User: The target is a calcium-binding protein with this sequence: MIDLTFEKYSECTFSNLRIIDSYNVGQWKHYIVTFEGEIPEELQEPEALVIVGQTNDILQIILREEGCDSPLFQFTENEKNQISNWFQAHRNHQPK

The starting minibinder is: SLAELARLIQEEVDDFSRMIRGTRAALARVAPGSPAGAFLDRRLRYLRMLHRAYRDMLAHVRAQ

Here is the predicted structure of the unmutated complex.
Amino acid sequence: MIDLTFEKYSECTFSNLRIIDSYNVGQWKHYIVTFEGEIPEELQEPEALVIVGQTNDILQIILREEGCDSPLFQFTENEKNQISNWFQAHRNHQPK
Amino acid sequence: SLAELARLIQEEVDDFSRMIRGTRAALARVAPGSPAGAFLDRRLRYLRMLHRAYRDMLAHVRAQ
């Protein structure tokens, strides 16, 4: 995670990723992905919001806390890549 | 096409801007610290997150 308060940088490796929800916003599909790992303990119910376009391309991945964006942390590019790679490999095997 | 994609994202950004303005107006009409105020604050934070996310998407598409 990128710590926005102290300008620190620490790569997390995620495990046990799961899609727990999906819904439409306009023409875009939003997926909520949970994950585990060595995550900053300050994070409250961390989730990834994955925004997918009409052609199934991932357009954005955002770190959420309690359903809102985190004011304190952001995903690194490596962390987004972990989620993106997992998502593309597993999207068809998750509950609707 | 990229142009159509950008146009659709711009429409969503504009929708979020309208929702933010409406939510701020509603928040101004409720008592500070009330349960309705807390709900509207959380909704406003959520809408601002989406607004930023979609503005970032739009900038990326236009840079292509």

All structures and binding effects here are predictions, so experiments might show something different. Does M49F make this a weaker binder?

Model: Yes, it is predicted to be far weaker. M49, on the binder's second helix, lies against target R64, C68 and D69. With phenylalanine there, no reliable bound arrangement emerges, leaving no new contacts to explain the drop. The starting design remains the reference, meaning the best so far.

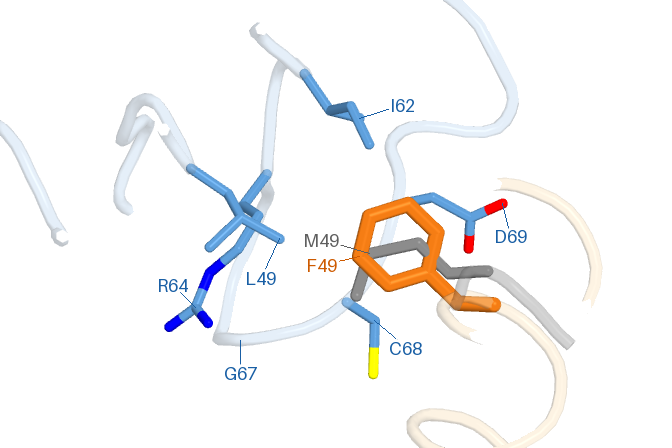
M49F is shown near target L49, I62, R64, C68 and D69, with the old side chain gray, the new one orange and target residues blue. Here and below, any dashes link polar atoms that lie close in one sampled model; the discussion ignores those that don't recur across predictions.

User: Would you expect L8A with E12K to help the binder engage the target?

Model: No, the pair should greatly hinder engagement. On the first helix, L8 touches target Q27 and W28, while E12 rests against and hydrogen-bonds to W28. The mutant cannot be placed with confidence. A loosened grip on W28 is plausible, but neither mutation can be blamed alone.

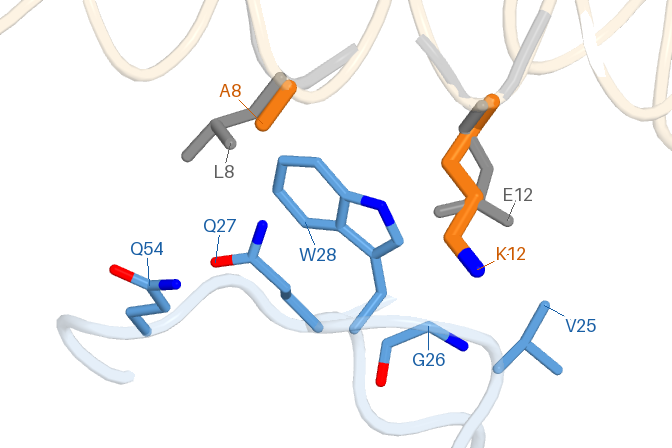
L8A and E12K are overlaid on the earlier pose beside target V25, Q27 and W28.

User: Compared with the reference, does A53V improve binding?

Model: No, predicted binding declines sharply. A53, on the second helix, sits against target I62, and the valine design finds no convincing pose. This spot may have little room for a larger side chain.

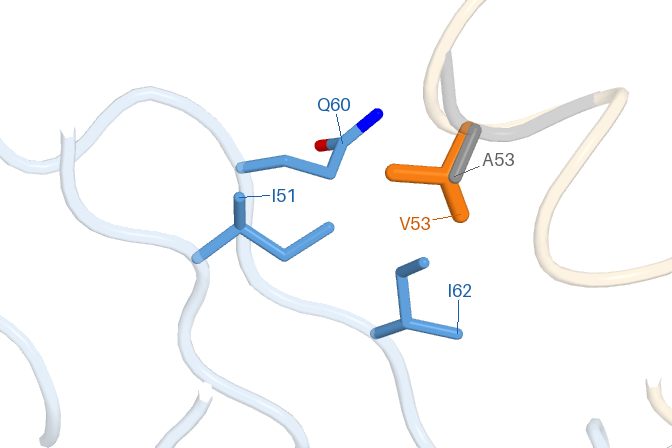
A53V is overlaid on the earlier pose near target I51, Q60 and I62.

User: Does L2S weaken binding?

Model: No, predicted binding is stronger, and this design becomes the reference. Neither leucine nor serine at this end of the first helix keeps in touch with the target, so the contacts do not explain the gain.

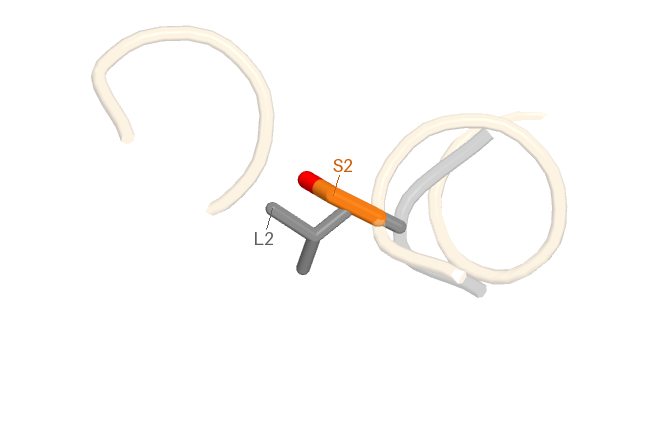
L2S is shown with no target residue close enough to draw.

User: Would you expect M49F to help with L2S in place?

Model: Yes, here it should help, and it is carried forward. F49 keeps methionine's contacts with target R64, C68 and D69 and also reaches target L49 and I62, suggesting that the ring covers more hydrophobic surface. Binder R45 gains a salt bridge to target D69, and binder Y54 gains packing against target H30, while binder A53 eases away from I62. The contacts do not reveal why the same mutation fares so differently without L2S.

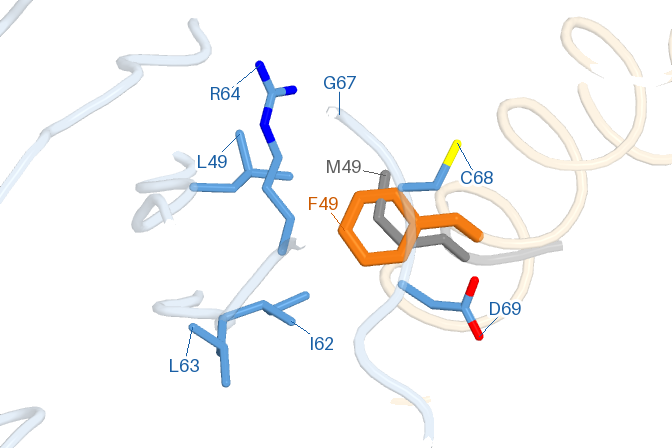
M49F is shown among target L49, I62, R64, C68 and D69.

User: Does the A53E design bind better than the reference?

Model: No, computed binding falls steeply. A53 only grazes target Q60 and I62. Glutamate does lean on I62, but packing is lost between binder L5 and target L59, and between binder Y54 and target H30. As with valine, extra bulk may disturb how the helices sit.

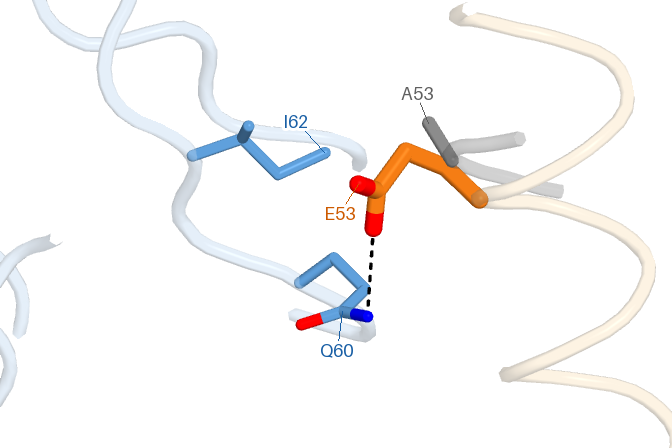
A53E is shown beside target Q60 and I62.

User: Do F49V and Y54I together make a weaker binder?

Model: Yes, a much weaker one is predicted. In the reference, F49 covers the patch around target I62, while Y54, also on the second helix, contacts target W28, H30 and I51 and hydrogen-bonds to H30. The mutant has no dependable pose. Shorter, branched side chains probably cannot match the rings' reach, though their separate effects are unknown.

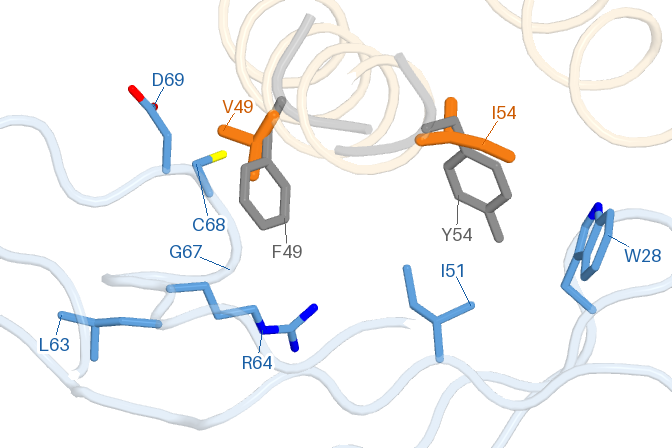
F49V and Y54I are overlaid on the earlier pose near target W28, I51, R64, C68 and D69.

User: Would you expect E11A to help engagement?

Model: No, modelled engagement seems unaffected. This first-helix position makes no lasting target contact with either side chain, so its charge appears dispensable. The reference keeps E11.

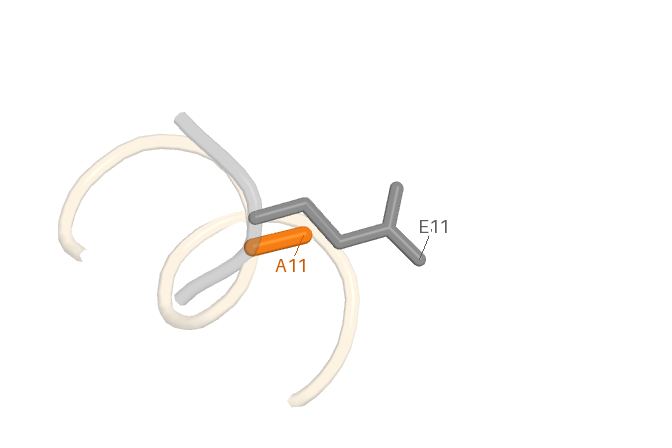
E11A is shown with no target residue near enough to draw.

User: Does Q10E improve on the reference?

Model: No, predicted binding is on a par. Neither glutamine nor glutamate at this neighboring position steadily touches the target, so the added charge probably has no partner there. The mutation is not kept.

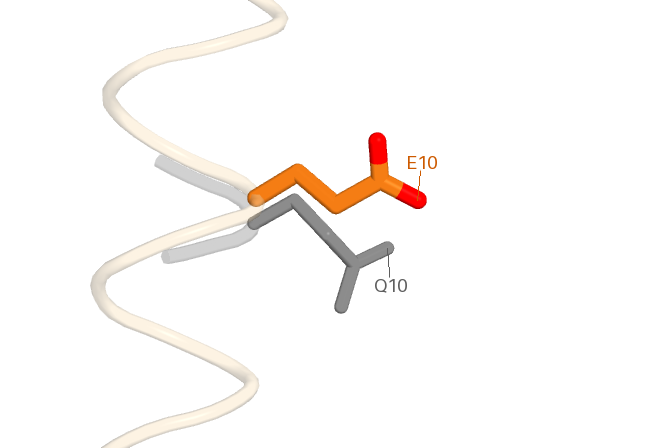
Q10E is shown with no target residue in drawing range.

User: Does combining E4R and D56Q weaken binding?

Model: No, computed binding is about unchanged, and the reference stands. Binder position 4 has no stable target contact before or after. On the second helix, D56 merely brushes target Q60, whereas the longer glutamine hydrogen-bonds to it. An exposed hydrogen bond may add little because it replaces bonds to water.

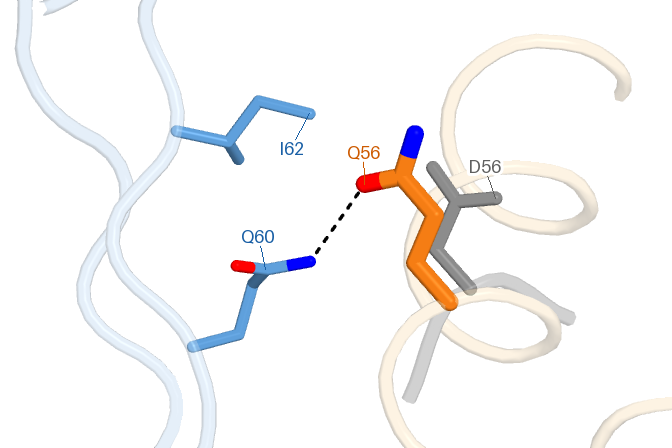
D56Q is shown beside target Q60 and I62.

User: Would you expect E12S with M19D to help?

Model: Yes, the pair should help, and both mutations enter the reference. S12 keeps the hydrogen bond to target W28 but gives up glutamate's packing against it. Position 19, also on the first helix, makes no persistent target contact either way. The contacts offer no clear reason for the gain, and neither mutation can take sole credit.

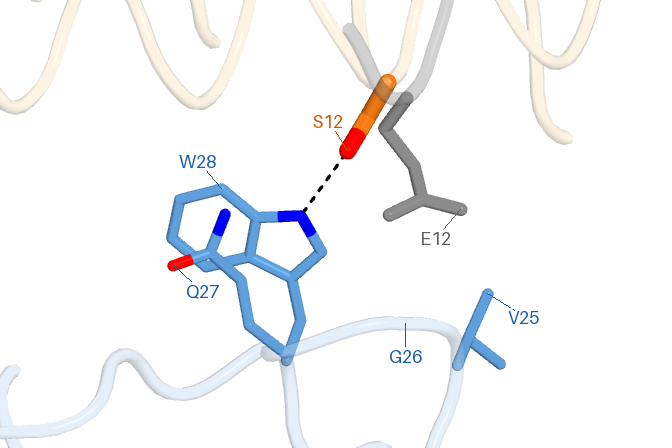
E12S is shown near target V25, G26, Q27 and W28.

User: Compared with this reference, does L8P improve binding?

Model: No, predicted binding is comparable, so L8 stays. Proline still touches target W28 but loses target Q27, and binder L5 loses target L59. Proline usually disrupts helices, and the contacts do not show why it is tolerated here.

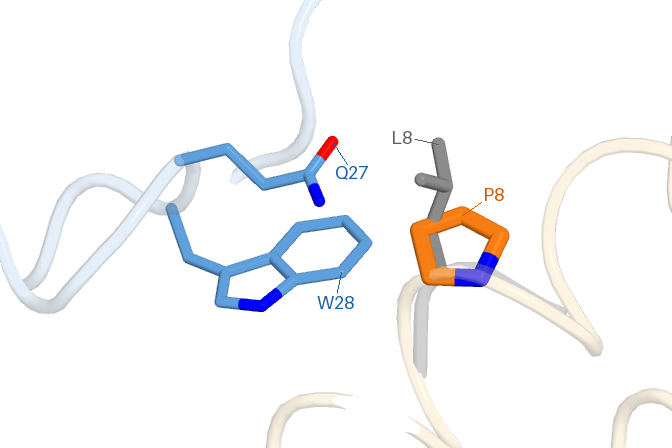
L8P is shown beside target Q27 and W28.

User: Does Y54M make the binder weaker?

Model: Yes, expected binding is far weaker. Tyrosine nestles against target W28, H30 and I51 and hydrogen-bonds to H30, while the methionine design has no trustworthy placement. This single mutation suggests that hydrophobicity alone is insufficient, and that the ring, its hydroxyl or both matter.

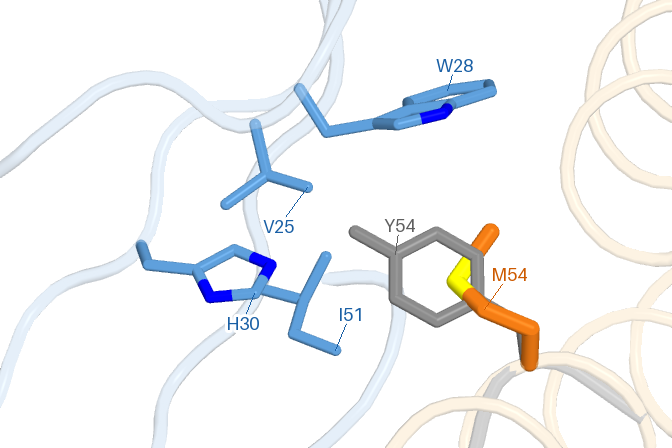
Y54M is overlaid on the earlier pose near target V25, W28, H30 and I51.

User: Would you expect R45F with L50N to aid engagement?

Model: No, these second-helix mutations should hinder it severely. R45 touches target C68, forms a salt bridge with target D69 and hydrogen-bonds to its backbone. Phenylalanine touches both residues but supplies neither polar interaction. L50 skims target H30 and L49, and asparagine skims only H30. Binder F49 also loses C68, although binder R52 gains a salt bridge to D69. Losing arginine's bonds, making position 50 polar or both could be responsible.

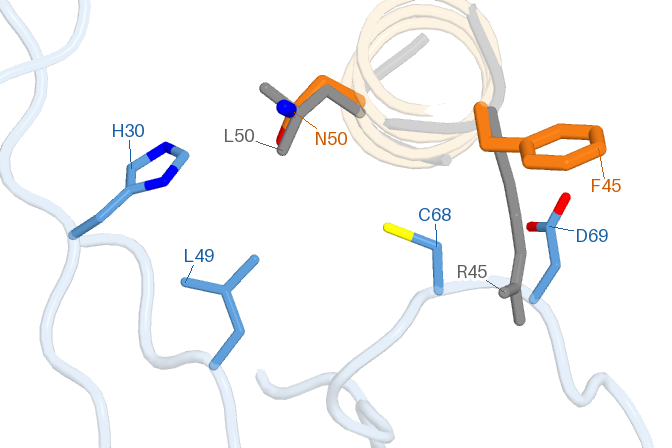
R45F and L50N are shown with target H30, L49, C68 and D69.

User: Does E4R alone bind better than the reference?

Model: No, modelled binding is much the same, and E4 stays. Neither side chain holds a target contact from this early turn of the first helix, which may be why reversing the charge matters so little.

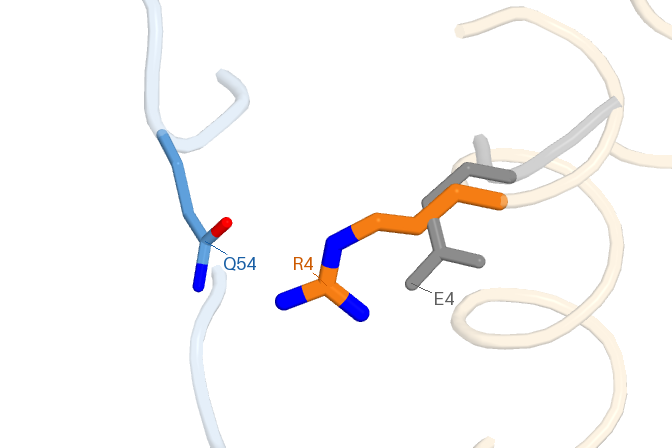
E4R is shown near target Q54.

User: Do I9W and L50A weaken binding?

Model: Yes, predicted binding is much weaker. I9, on the first helix, rests on target W28, and L50 lightly meets target H30 and L49. The mutant has no well-defined pose. Tryptophan might crowd W28, or alanine might leave a gap, but the two effects cannot be separated.

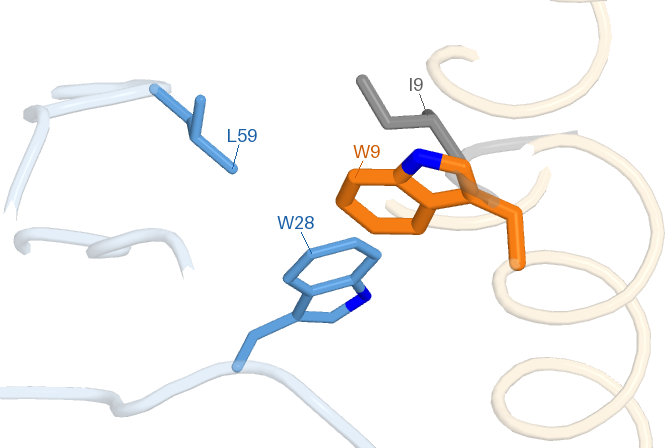
I9W is shown near target W28 and L59.

User: Would you expect L8Y to help?

Model: No, it should hinder engagement. Tyrosine contacts target Q27 and W28 just as leucine does, so the contacts do not account for the decline. Since the smaller proline is tolerated, the bulky ring may simply fit less well.

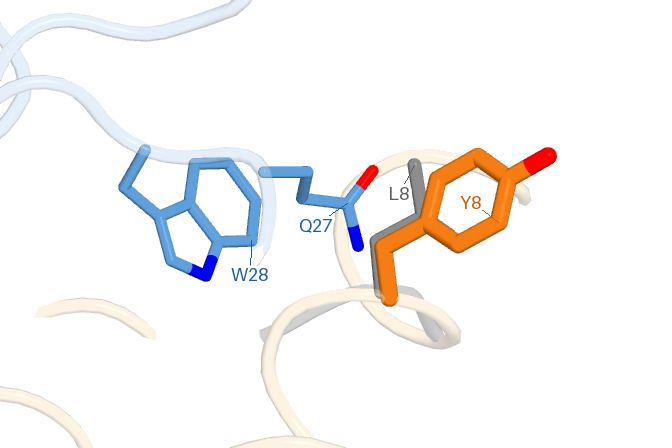
L8Y is shown beside target Q27 and W28.

User: Compared with the reference, does S12F improve binding?

Model: No, computed binding drops greatly. S12 hydrogen-bonds to target W28, and with phenylalanine no credible pose remains. Both serine and glutamate make that bond, so a large nonpolar ring may be costly because it removes the bond or crowds the site.

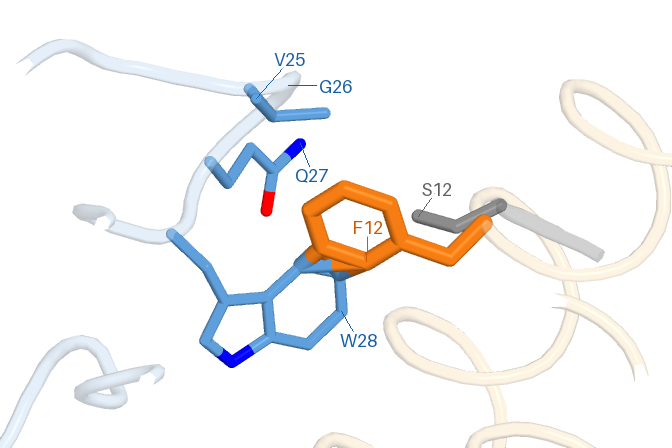
S12F is shown near target V25, G26, Q27 and W28.

User: Which design is best overall?

Model: The design carrying L2S, E12S, M19D and M49F is predicted to bind far better than the start, with a confidently modelled interface. Its sequence is: SSAELARLIQESVDDFSRDIRGTRAALARVAPGSPAGAFLDRRLRYLRFLHRAYRDMLAHVRAQ

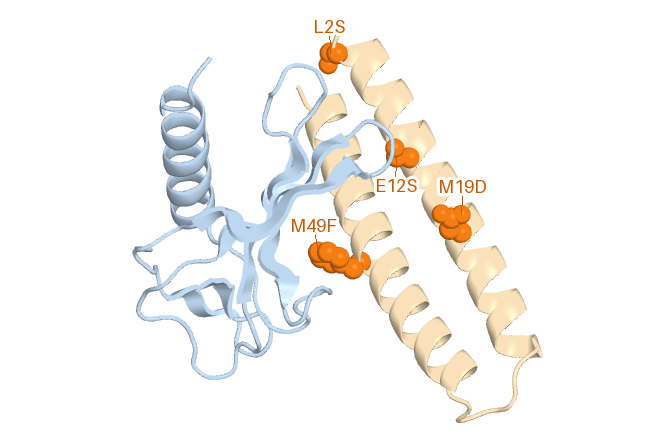
The final complex shows the target in pale blue and the binder in pale orange, with side chains that differ from the start as orange spheres.

User: What does this target want from a binder?

Model: The predictions favor a first helix that surrounds target W28 with aliphatic side chains at binder positions 5, 8 and 9 and a hydrogen-bonding partner such as serine at 12, while binder F16 covers target V25.

On the second helix, they favor tyrosine at 54 against target W28, H30 and I51, and arginine at 45 paired with target D69. With L2S present, phenylalanine at 49 is preferred, spanning target strand residues L49, I62 and R64 and loop residues C68 and D69. Binder M57 covers target I51, L59 and Q60, though its role, like those of L5 and F16, is inferred from contacts alone.

The predictions argue against enlarging binder A53, placing aromatic rings at 8 or 12, or replacing Y54. Changing I9, R45 or L50 also looks risky, on the evidence of paired mutations only. Charge changes at binder positions 4, 10 and 11 make little predicted difference.